Substitutions in a minibinder against a bacterial flavodoxin-like protein

A tyrosine on one of the target's helices is the landmark of this site, lying near a tryptophan and a glycine-rich loop. The target is a bacterial flavodoxin-like domain-containing protein, and the binder is a 65-residue, three-helix minibinder. All structures and outcomes here come from computation, not from experiment.

Target sequence: MKILVVYYSYSGITRRLAEDIALITGGDLREIKPQKPYSFSYNTAVKEAREEIERGYCPPLIQGTESVEDADIIFIGSPNWLKTFAPPVLSFLKAVDLDGKTIIPFCTHGGGGFGRMIEDYKNECKNSIIKEGIALKGDYSFDELKNRLNSNM

Starting binder: MRFPELFDDPAALLAWVRREAREAAPRLSRRQRRELRRLIRALREGEPIDSELAYEAFLRILRGQ

Predicted starting complex, target first:
Amino acid sequence: MKILVVYYSYSGITRRLAEDIALITGGDLREIKPQKPYSFSYNTAVKEAREEIERGYCPPLIQGTESVEDADIIFIGSPNWLKTFAPPVLSFLKAVDLDGKTIIPFCTHGGGGFGRMIEDYKNECKNSIIKEGIALKGDYSFDELKNRLNSNM
Amino acid sequence: MRFPELFDDPAALLAWVRREAREAAPRLSRRQRRELRRLIRALREGEPIDSELAYEAFLRILRGQ
């Protein structure tokens, strides 16, 4: 059974969770990197994200779209932006063949959980098994993460 | 640093960010403090707040990007 851990991270919080998941599961780590990074100015970043999410925009990626054929389970990580996953994740979903894969969503959040992210994964990945996923606050404990992994695996 | 438990309330998030910024200020560079002031103004006066993205922006400033 091959495990892939794919993520997009803006502030590094999602990256830290992805690294912990890869460490515990032995999965291969893969970062999704958009060609144009989002602005570090909050006002600009929130405008960019809102406009892209509202229109379903898929920003070009410079990294992360390698084949997933060899993976059985794919963890997909994103921050919660506007109650869903960030647009680079949509670009990934449209670039790879996820048919027949088990997808375990994960996100870090300050209190908003997944928002509508699980519904959005189900809408984009109709021929995949979408698990309940792992939504954790950024100050999660290692034991808390292990418990959530056990529930999804 | 603790995540605010009232993330669905933008005023509570702004109040929390202001408190955390004051506590962190002695340890921050002049640039970080300027960026925090800019963030706080944006949260008060700008686009409708997305609490999760605002929190991420706050953390990036604290890390010195």
């Amino acid at each position: 059974m091959k495990i892939l851990v794919v993520y997009y991270s803006y502030s590094g919080i999602t990256r830290r969770l992805a690294e912990d998941i890869a460490l515990i599961t032995g999965g291969d780590l893969r970062e999704i990197k958009p060609q144009k990074p989002y602005s570090f100015s909050y006002n600009t970043a929130v405008k960019e994200a809102r406009e892209e999410i509202e229109r379903g925009y898929c920003p070009p990626l410079i990294q992360g779209t390698e084949s997933v054929e060899d993976a059985d389970i794919i963890f997909i990580g994103s921050p919660n932006w506007l109650k869903t996953f960030a647009p680079p994740v949509l670009s990934f979903l449209k670039a790879v063949d996820l048919d027949g894969k088990t997808i375990i969503p994960f996100c870090t959040h300050g209190g908003g959980g997944f928002g509508r992210m699980i519904e959005d994964y189900k809408n984009e990945c109709k021929n995949s098994i979408i698990k309940e996923g792992i939504a954790l606050k950024g100050d999660y404990s290692f034991d808390e993460l292990k418990n959530r992994l056990n529930s999804n695996m | 640093m603790r995540f605010p438990e009232l993330f669905d309330d933008p005023a509570a998030l702004l109040a929390w960010v202001r408190r955390e910024a004051r506590e962190a200020a002695p340890r921050l560079s002049r640039r970080q403090r300027r960026e925090l002031r800019r963030l706080i103004r944006a949260l008060r006066e700008g686009e409708p707040i997305d609490s999760e993205l605002a929190y991420e922006a706050f953390l990036r400033i604290l890390r010195g990007q």

At the start, binder Leu39, Leu43, Leu53, Ala54 and Ala57 surround that tyrosine, target Tyr42. The binder's third helix also presents Glu52, Glu56 and Arg60 to the target's loops. Each mutant is built on and compared with the template, the best design so far.

The first mutant combines A21R, R30P and L53A. Binder Ala21 and Arg30 make no lasting target contact, while Leu53 rests against target Tyr10, Tyr42, Val46 and Trp81. The mutant is expected to be a far weaker binder, and it has no reliable bound structure. Alanine probably leaves the hydrophobic pocket underfilled, though proline could also disrupt the second helix.

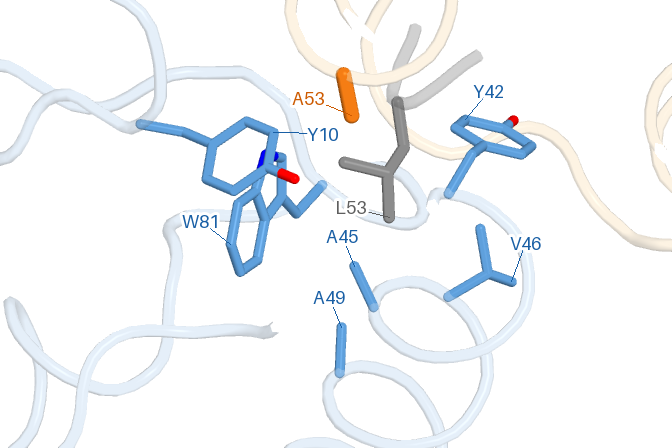
L53A among target Tyr10, Tyr42, Val46 and Trp81, with the old side chain gray, the new one orange and target residues blue. The close-ups each come from a single predicted structure, whose polar contacts are dashed; the text goes by what most predictions agree on, which may be fewer bonds.

Next come L6N, at a binder loop position without steady target contact, and L53F, at the same leucine between target Tyr42 and Trp81. This design is expected to be a stronger binder and becomes the template. Phe53 keeps the leucine's partners and adds target Ala45 and Ala49. The ring likely fills the pocket more completely, although a contribution from L6N cannot be excluded.

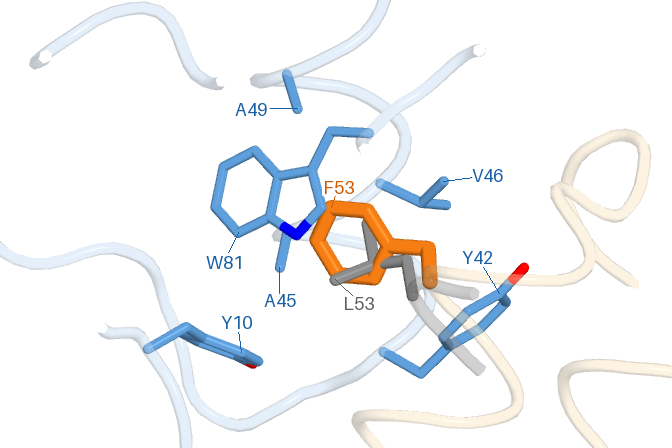
L53F with target Tyr10, Tyr42, Ala45, Val46, Ala49 and Trp81.

F7M and D50Q alter two binder loops. Phe7 lies on target Gly110 and Gly111, while Asp50 hydrogen-bonds to the backbone of target Leu82 and, through its own backbone, to Tyr42. A far weaker binder is expected. Met7 retains only Gly110, and Gln50 gives up those bonds and leans on target Val46. Contacts with target Lys47 and Arg50 are also lost, suggesting that the loop before the third helix shifts.

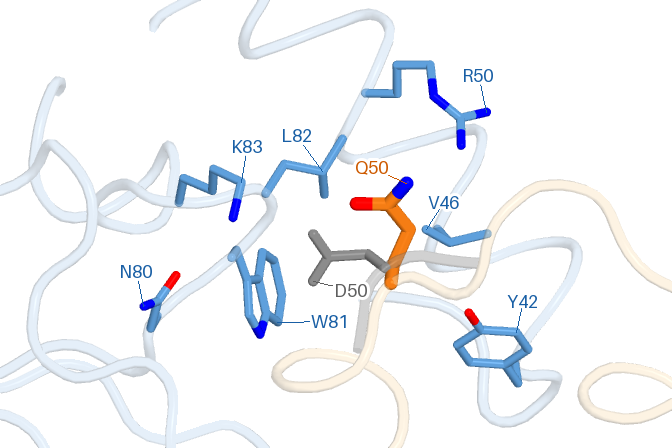
D50Q near target Tyr42, Val46, Arg50 and Leu82.

E5Q and A21G change binder residues with no steady partner, and E52D shortens a glutamate that touches target Asn80 and His109 and hydrogen-bonds to the backbone of Gly110 through Gly112. The mutant is expected to bind about as well as the template, which stays. Asp52 loses His109 but keeps the hydrogen bonds, and Gln5 grazes target Lys137. Either acid seems able to reach the loop's backbone NH groups.

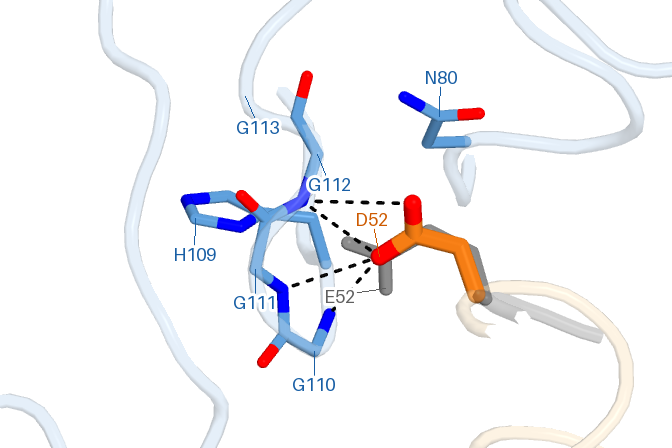
E52D beside target Asn80, His109 and Gly110 through Gly113.

F3R, E47V and R60E follow. Binder Phe3 touches target Gly110, Lys137 and Asp139, Glu47 forms a salt bridge with target Arg50, and Arg60 lies against target Ser11 and Phe40. The result is expected to be a much weaker binder, with no dependable placement on the target. The lost ring, the lost salt bridge or the reversed charge could each be responsible.

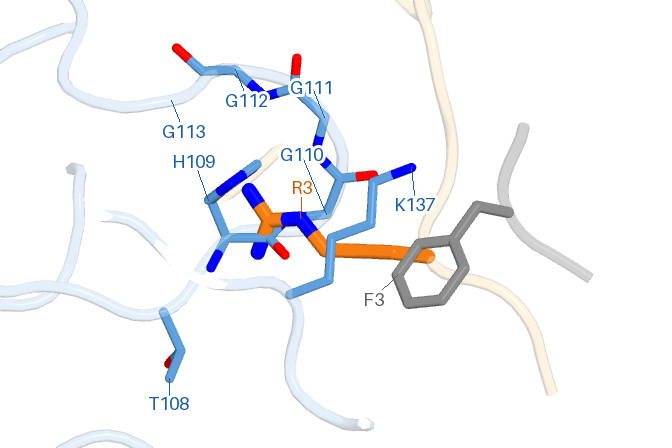
F3R, laid onto the template's pose, near target His109, Gly110 and Lys137.

P48M, E52A and R60Q replace a binder proline whose backbone bonds to target Arg50, the acid at the glycine-rich loop, and the arginine on target Phe40. This mutant is expected to be a far weaker binder, and its position is uncertain. Alanine's side chain cannot accept the loop's hydrogen bonds, a plausible cost that cannot be separated from the other changes.

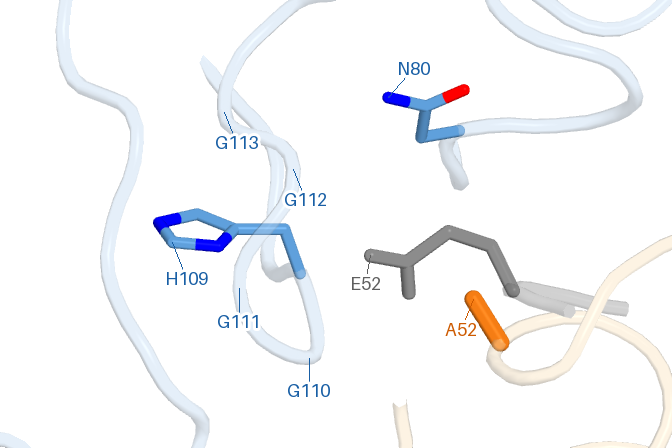
E52A beside target Asn80, His109 and the glycine-rich loop.

F7W, L43N and F53M change three hydrophobic binder residues: Phe7 on the target's glycines, Leu43 on target Tyr42, and Phe53 in the pocket. The expectation is a weaker binder. Trp7 preserves the glycine contacts, but Asn43 leaves Tyr42 and Met53 no longer reaches target Tyr10. Poorer packing around these tyrosines is a likely cause.

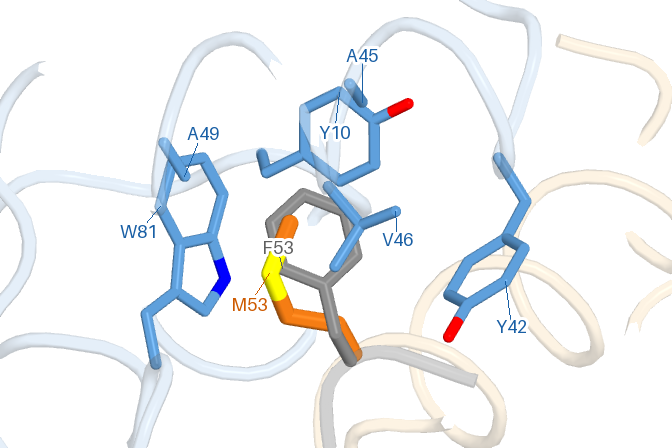
F53M among target Tyr10, Tyr42, Val46 and Trp81.

In the mutant with F7H, A42I and I49Q, the main contact at stake is binder Phe7 on target Gly110 and Gly111, since Ala42 and Ile49 only brush the target around Tyr42. It is expected to be a much weaker binder, and no convincing complex emerges. More polar side chains at binder positions 7 and 49 may weaken either the interface or the binder's own fold.

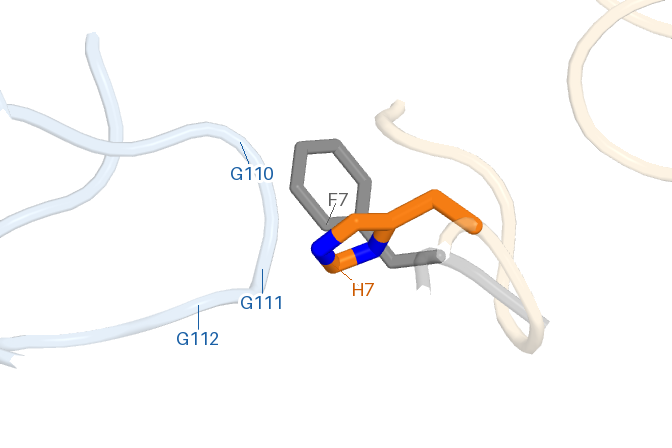
F7H, laid onto the template's pose, beside target Gly110, Gly111 and Gly112.

A42R and E52P replace the binder alanine that skims target Tyr42 and Asn43 and the glutamate at the glycine-rich loop. Together they are expected to give a weaker binder. Arg42 now rests on Tyr42 and Asn43, and binder Phe7 gains a backbone bond to target Gly110, but Pro52 merely grazes target Asn80. Losing the carboxylate's hydrogen bonds probably outweighs the gains.

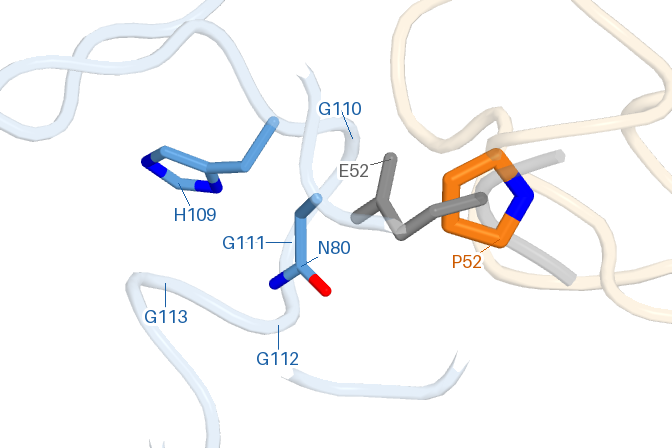
E52P near target Asn80, His109 and Gly110 through Gly113.

F3Y, D8N and E47L involve binder Phe3 by target Lys137 and Asp139, Asp8 in faint contact with target Lys83, and Glu47 on target Asn43, Val46, Lys47 and Arg50. This combination is expected to be a weaker binder. Tyr3 settles on target Gly138 and Asp139, while Asn8 and Leu47 have no steady partners. The missing salt bridge to Arg50 may account for part of the loss.

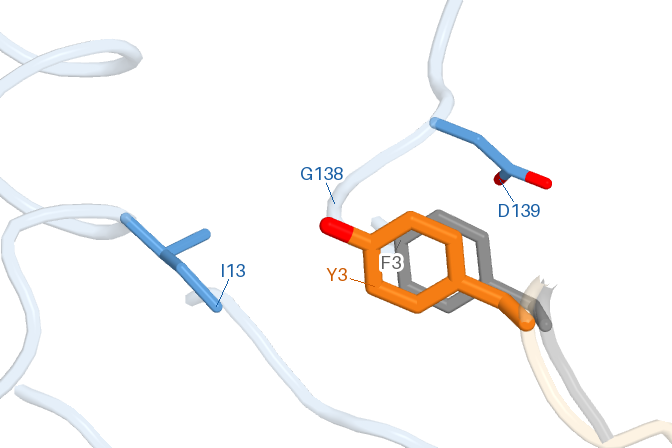
F3Y with target Ile13, Gly138 and Asp139, the old binder laid onto the new pose.

L39F and A42M enlarge two residues of the binder's second helix, where Leu39 rests on target Tyr42 and Ala42 just reaches it. A weaker binder is expected. Both new side chains contact Tyr42, and Met42 also lies against target Asn43. These contacts do not explain the decline.

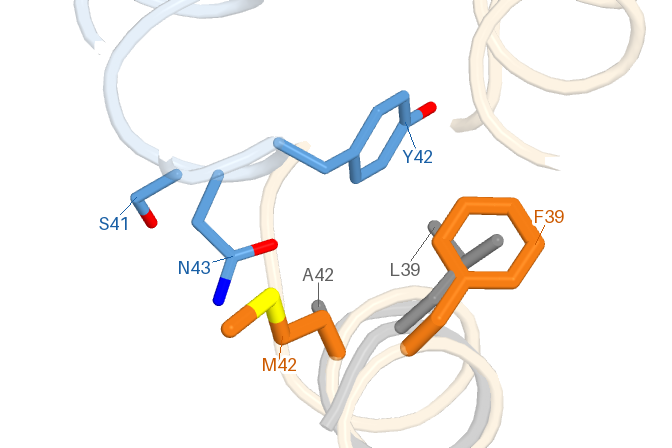
A42M and L39F around target Ser41, Tyr42 and Asn43.

E52S, A57F and R60S all fall on the binder's third helix, where Glu52 holds the glycine-rich loop, Ala57 brushes target Tyr42 and Arg60 meets target Ser11 and Phe40. The mutant is expected to be a far weaker binder and cannot be placed reliably. Serines probably lack the reach and charge of the residues they replace, and phenylalanine may crowd Tyr42.

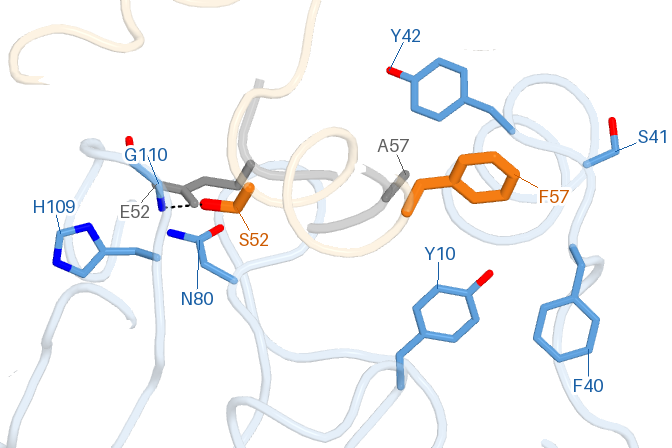
E52S and A57F with target Tyr10, Phe40, Tyr42, Asn80 and Gly110.

D50F, E52T and R60Y exchange the charged binder residues facing target Leu82, the glycine-rich loop and Phe40, respectively. Here the expectation is a much weaker binder, without a well-defined complex. Neither phenylalanine nor threonine supplies a carboxylate for the target's backbone, which likely matters, though the loss of Arg60 may matter as much.

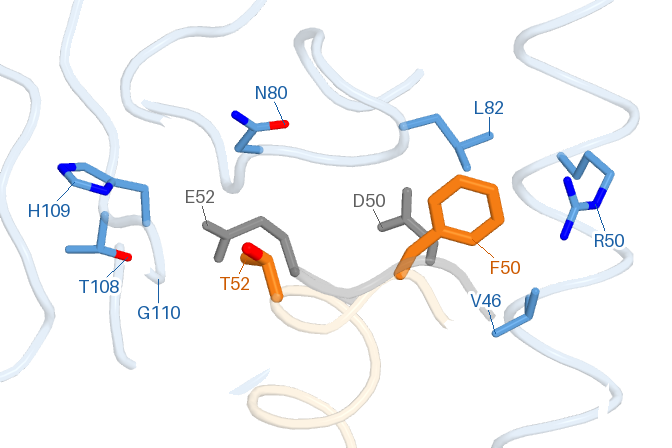
E52T and D50F near target Val46, Asn80, Leu82 and His109.

P48A and D50Q change the binder loop in which Pro48 bonds to target Arg50 and Asp50 to target Tyr42 and Leu82. The pair is expected to yield a weaker binder. Gln50 keeps the Tyr42 bond and still touches Leu82, but no longer bonds to its backbone. Ala48 loses contact, and binder Glu47 loses its salt bridge. A rigid proline and a short acid may together hold this loop in place.

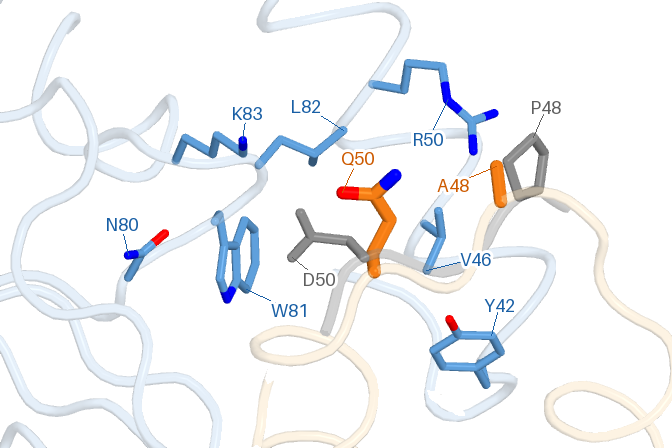
D50Q and P48A with target Tyr42, Val46, Arg50 and Leu82.

I49V, E52D and E56D each remove one carbon from a binder side chain. Ile49 skims target Tyr42, Glu52 sits at the glycine-rich loop, and Glu56 hydrogen-bonds to target Ser11 and Trp81. This mutant is expected to be a stronger binder, and all three substitutions enter the template. Val49 still skims Tyr42, and Asp52 keeps its glycine bonds. Asp56 bonds to the Ser11 and Trp81 side chains and touches target Pro79, while binder Pro4 and Glu5 gain backbone bonds to target Lys137. Shorter acids may seat the helix better. Since E52D appeared earlier in a neutral mutant, the gain may depend on its companions.

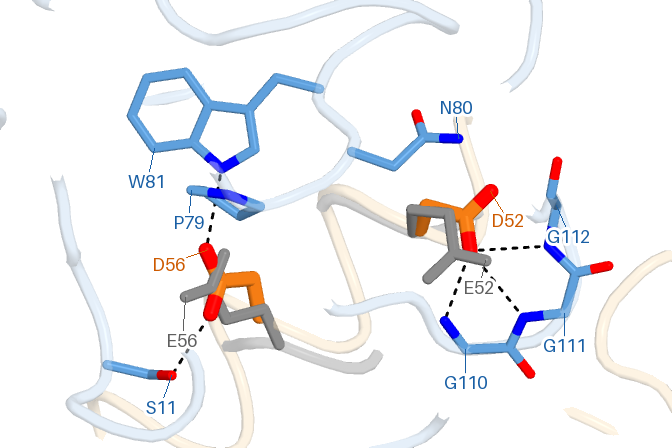
E52D and E56D with target Ser11, Pro79, Trp81 and Gly110 through Gly112.

D56L, L59T and R60S replace binder Asp56 at target Ser11 and Trp81, Leu59 on target Ile13, and Arg60 on target Tyr10, Ser11 and Phe40. A far weaker binder is expected, and no trustworthy bound structure results. Leucine cannot make the aspartate's hydrogen bonds, and serine probably forfeits much of the arginine's packing.

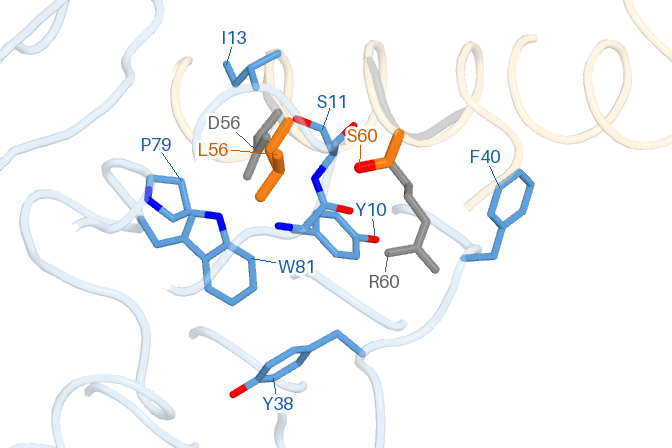
D56L and R60S, laid onto the template's pose, near target Tyr10, Ser11, Phe40 and Trp81.

W16H and R44A alter binder helix positions with no lasting target contact, and L59V trims the leucine on target Ile13. The mutant is expected to be a stronger binder and becomes the template. Val59 touches target Ser11 as well as Ile13. Binder Asp8 gains contact with target Gly111, although Asp52 loses its bonds to Gly111 and Gly112. These mixed changes do not clearly explain the gain, which could partly arise within the binder.

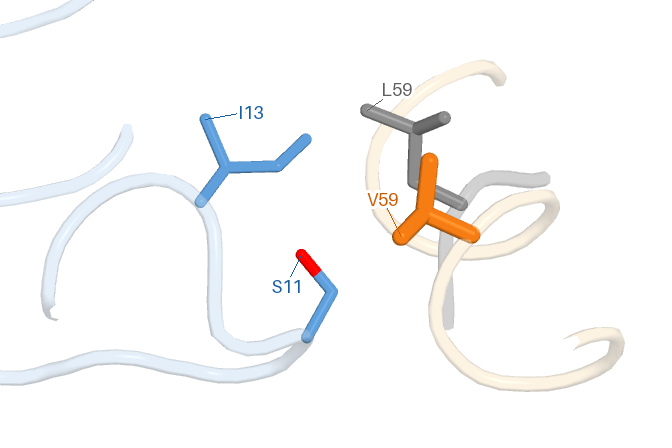
L59V beside target Ser11 and Ile13.

This last template is the best design overall and is expected to be a far stronger binder than the start, with a confidently predicted interface. It carries L6N, W16H, R44A, I49V, E52D, L53F, E56D and L59V.

Final binder: MRFPENFDDPAALLAHVRREAREAAPRLSRRQRRELRRLIRALAEGEPVDSDFAYDAFVRILRGQ

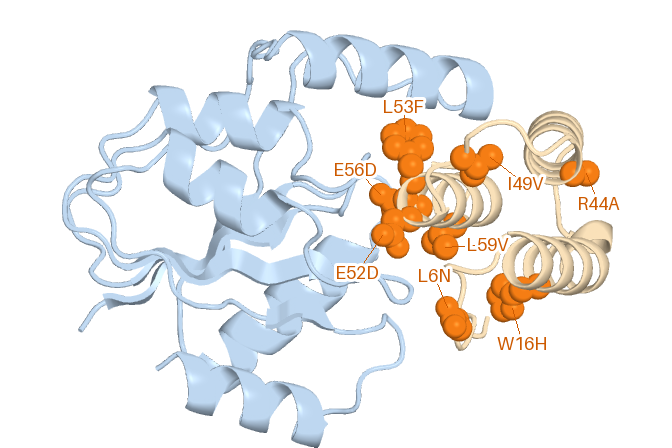
The final complex, with the target pale blue, the binder pale orange and side chains that differ from the start as orange spheres.

For this target, the predictions favor a hydrophobic center flanked by hydrogen-bonding acids. At binder position 53 they favor phenylalanine, filling the pocket formed by target Tyr42, Ala45, Val46, Ala49 and Trp81. Binder Leu39, Ala42, Ala54 and Ala57 complete the packing around Tyr42. Carboxylates are favored at binder position 50 for the backbone of target Leu82, at 52 for the glycine-rich loop, and at 56 for target Ser11 and Trp81. The best design uses aspartate at all three, though glutamate also makes the bonds at 52 and 56.

At the edges, the predictions favor keeping binder Phe3 near target Gly138 and Asp139, Phe7 on target His109 and Gly110, an aliphatic residue at 59 against target Ile13, and Arg60 across target Tyr10, Ser11 and Phe40. Every mutant lacking Arg60 is expected to be a far weaker binder, though each carries other changes. The predictions disfavor neutralizing the three acids, shrinking residue 53, adding bulk around Tyr42, and replacing binder Glu47 or Pro48. Because the substitutions always come in groups, these preferences are inferred from combinations.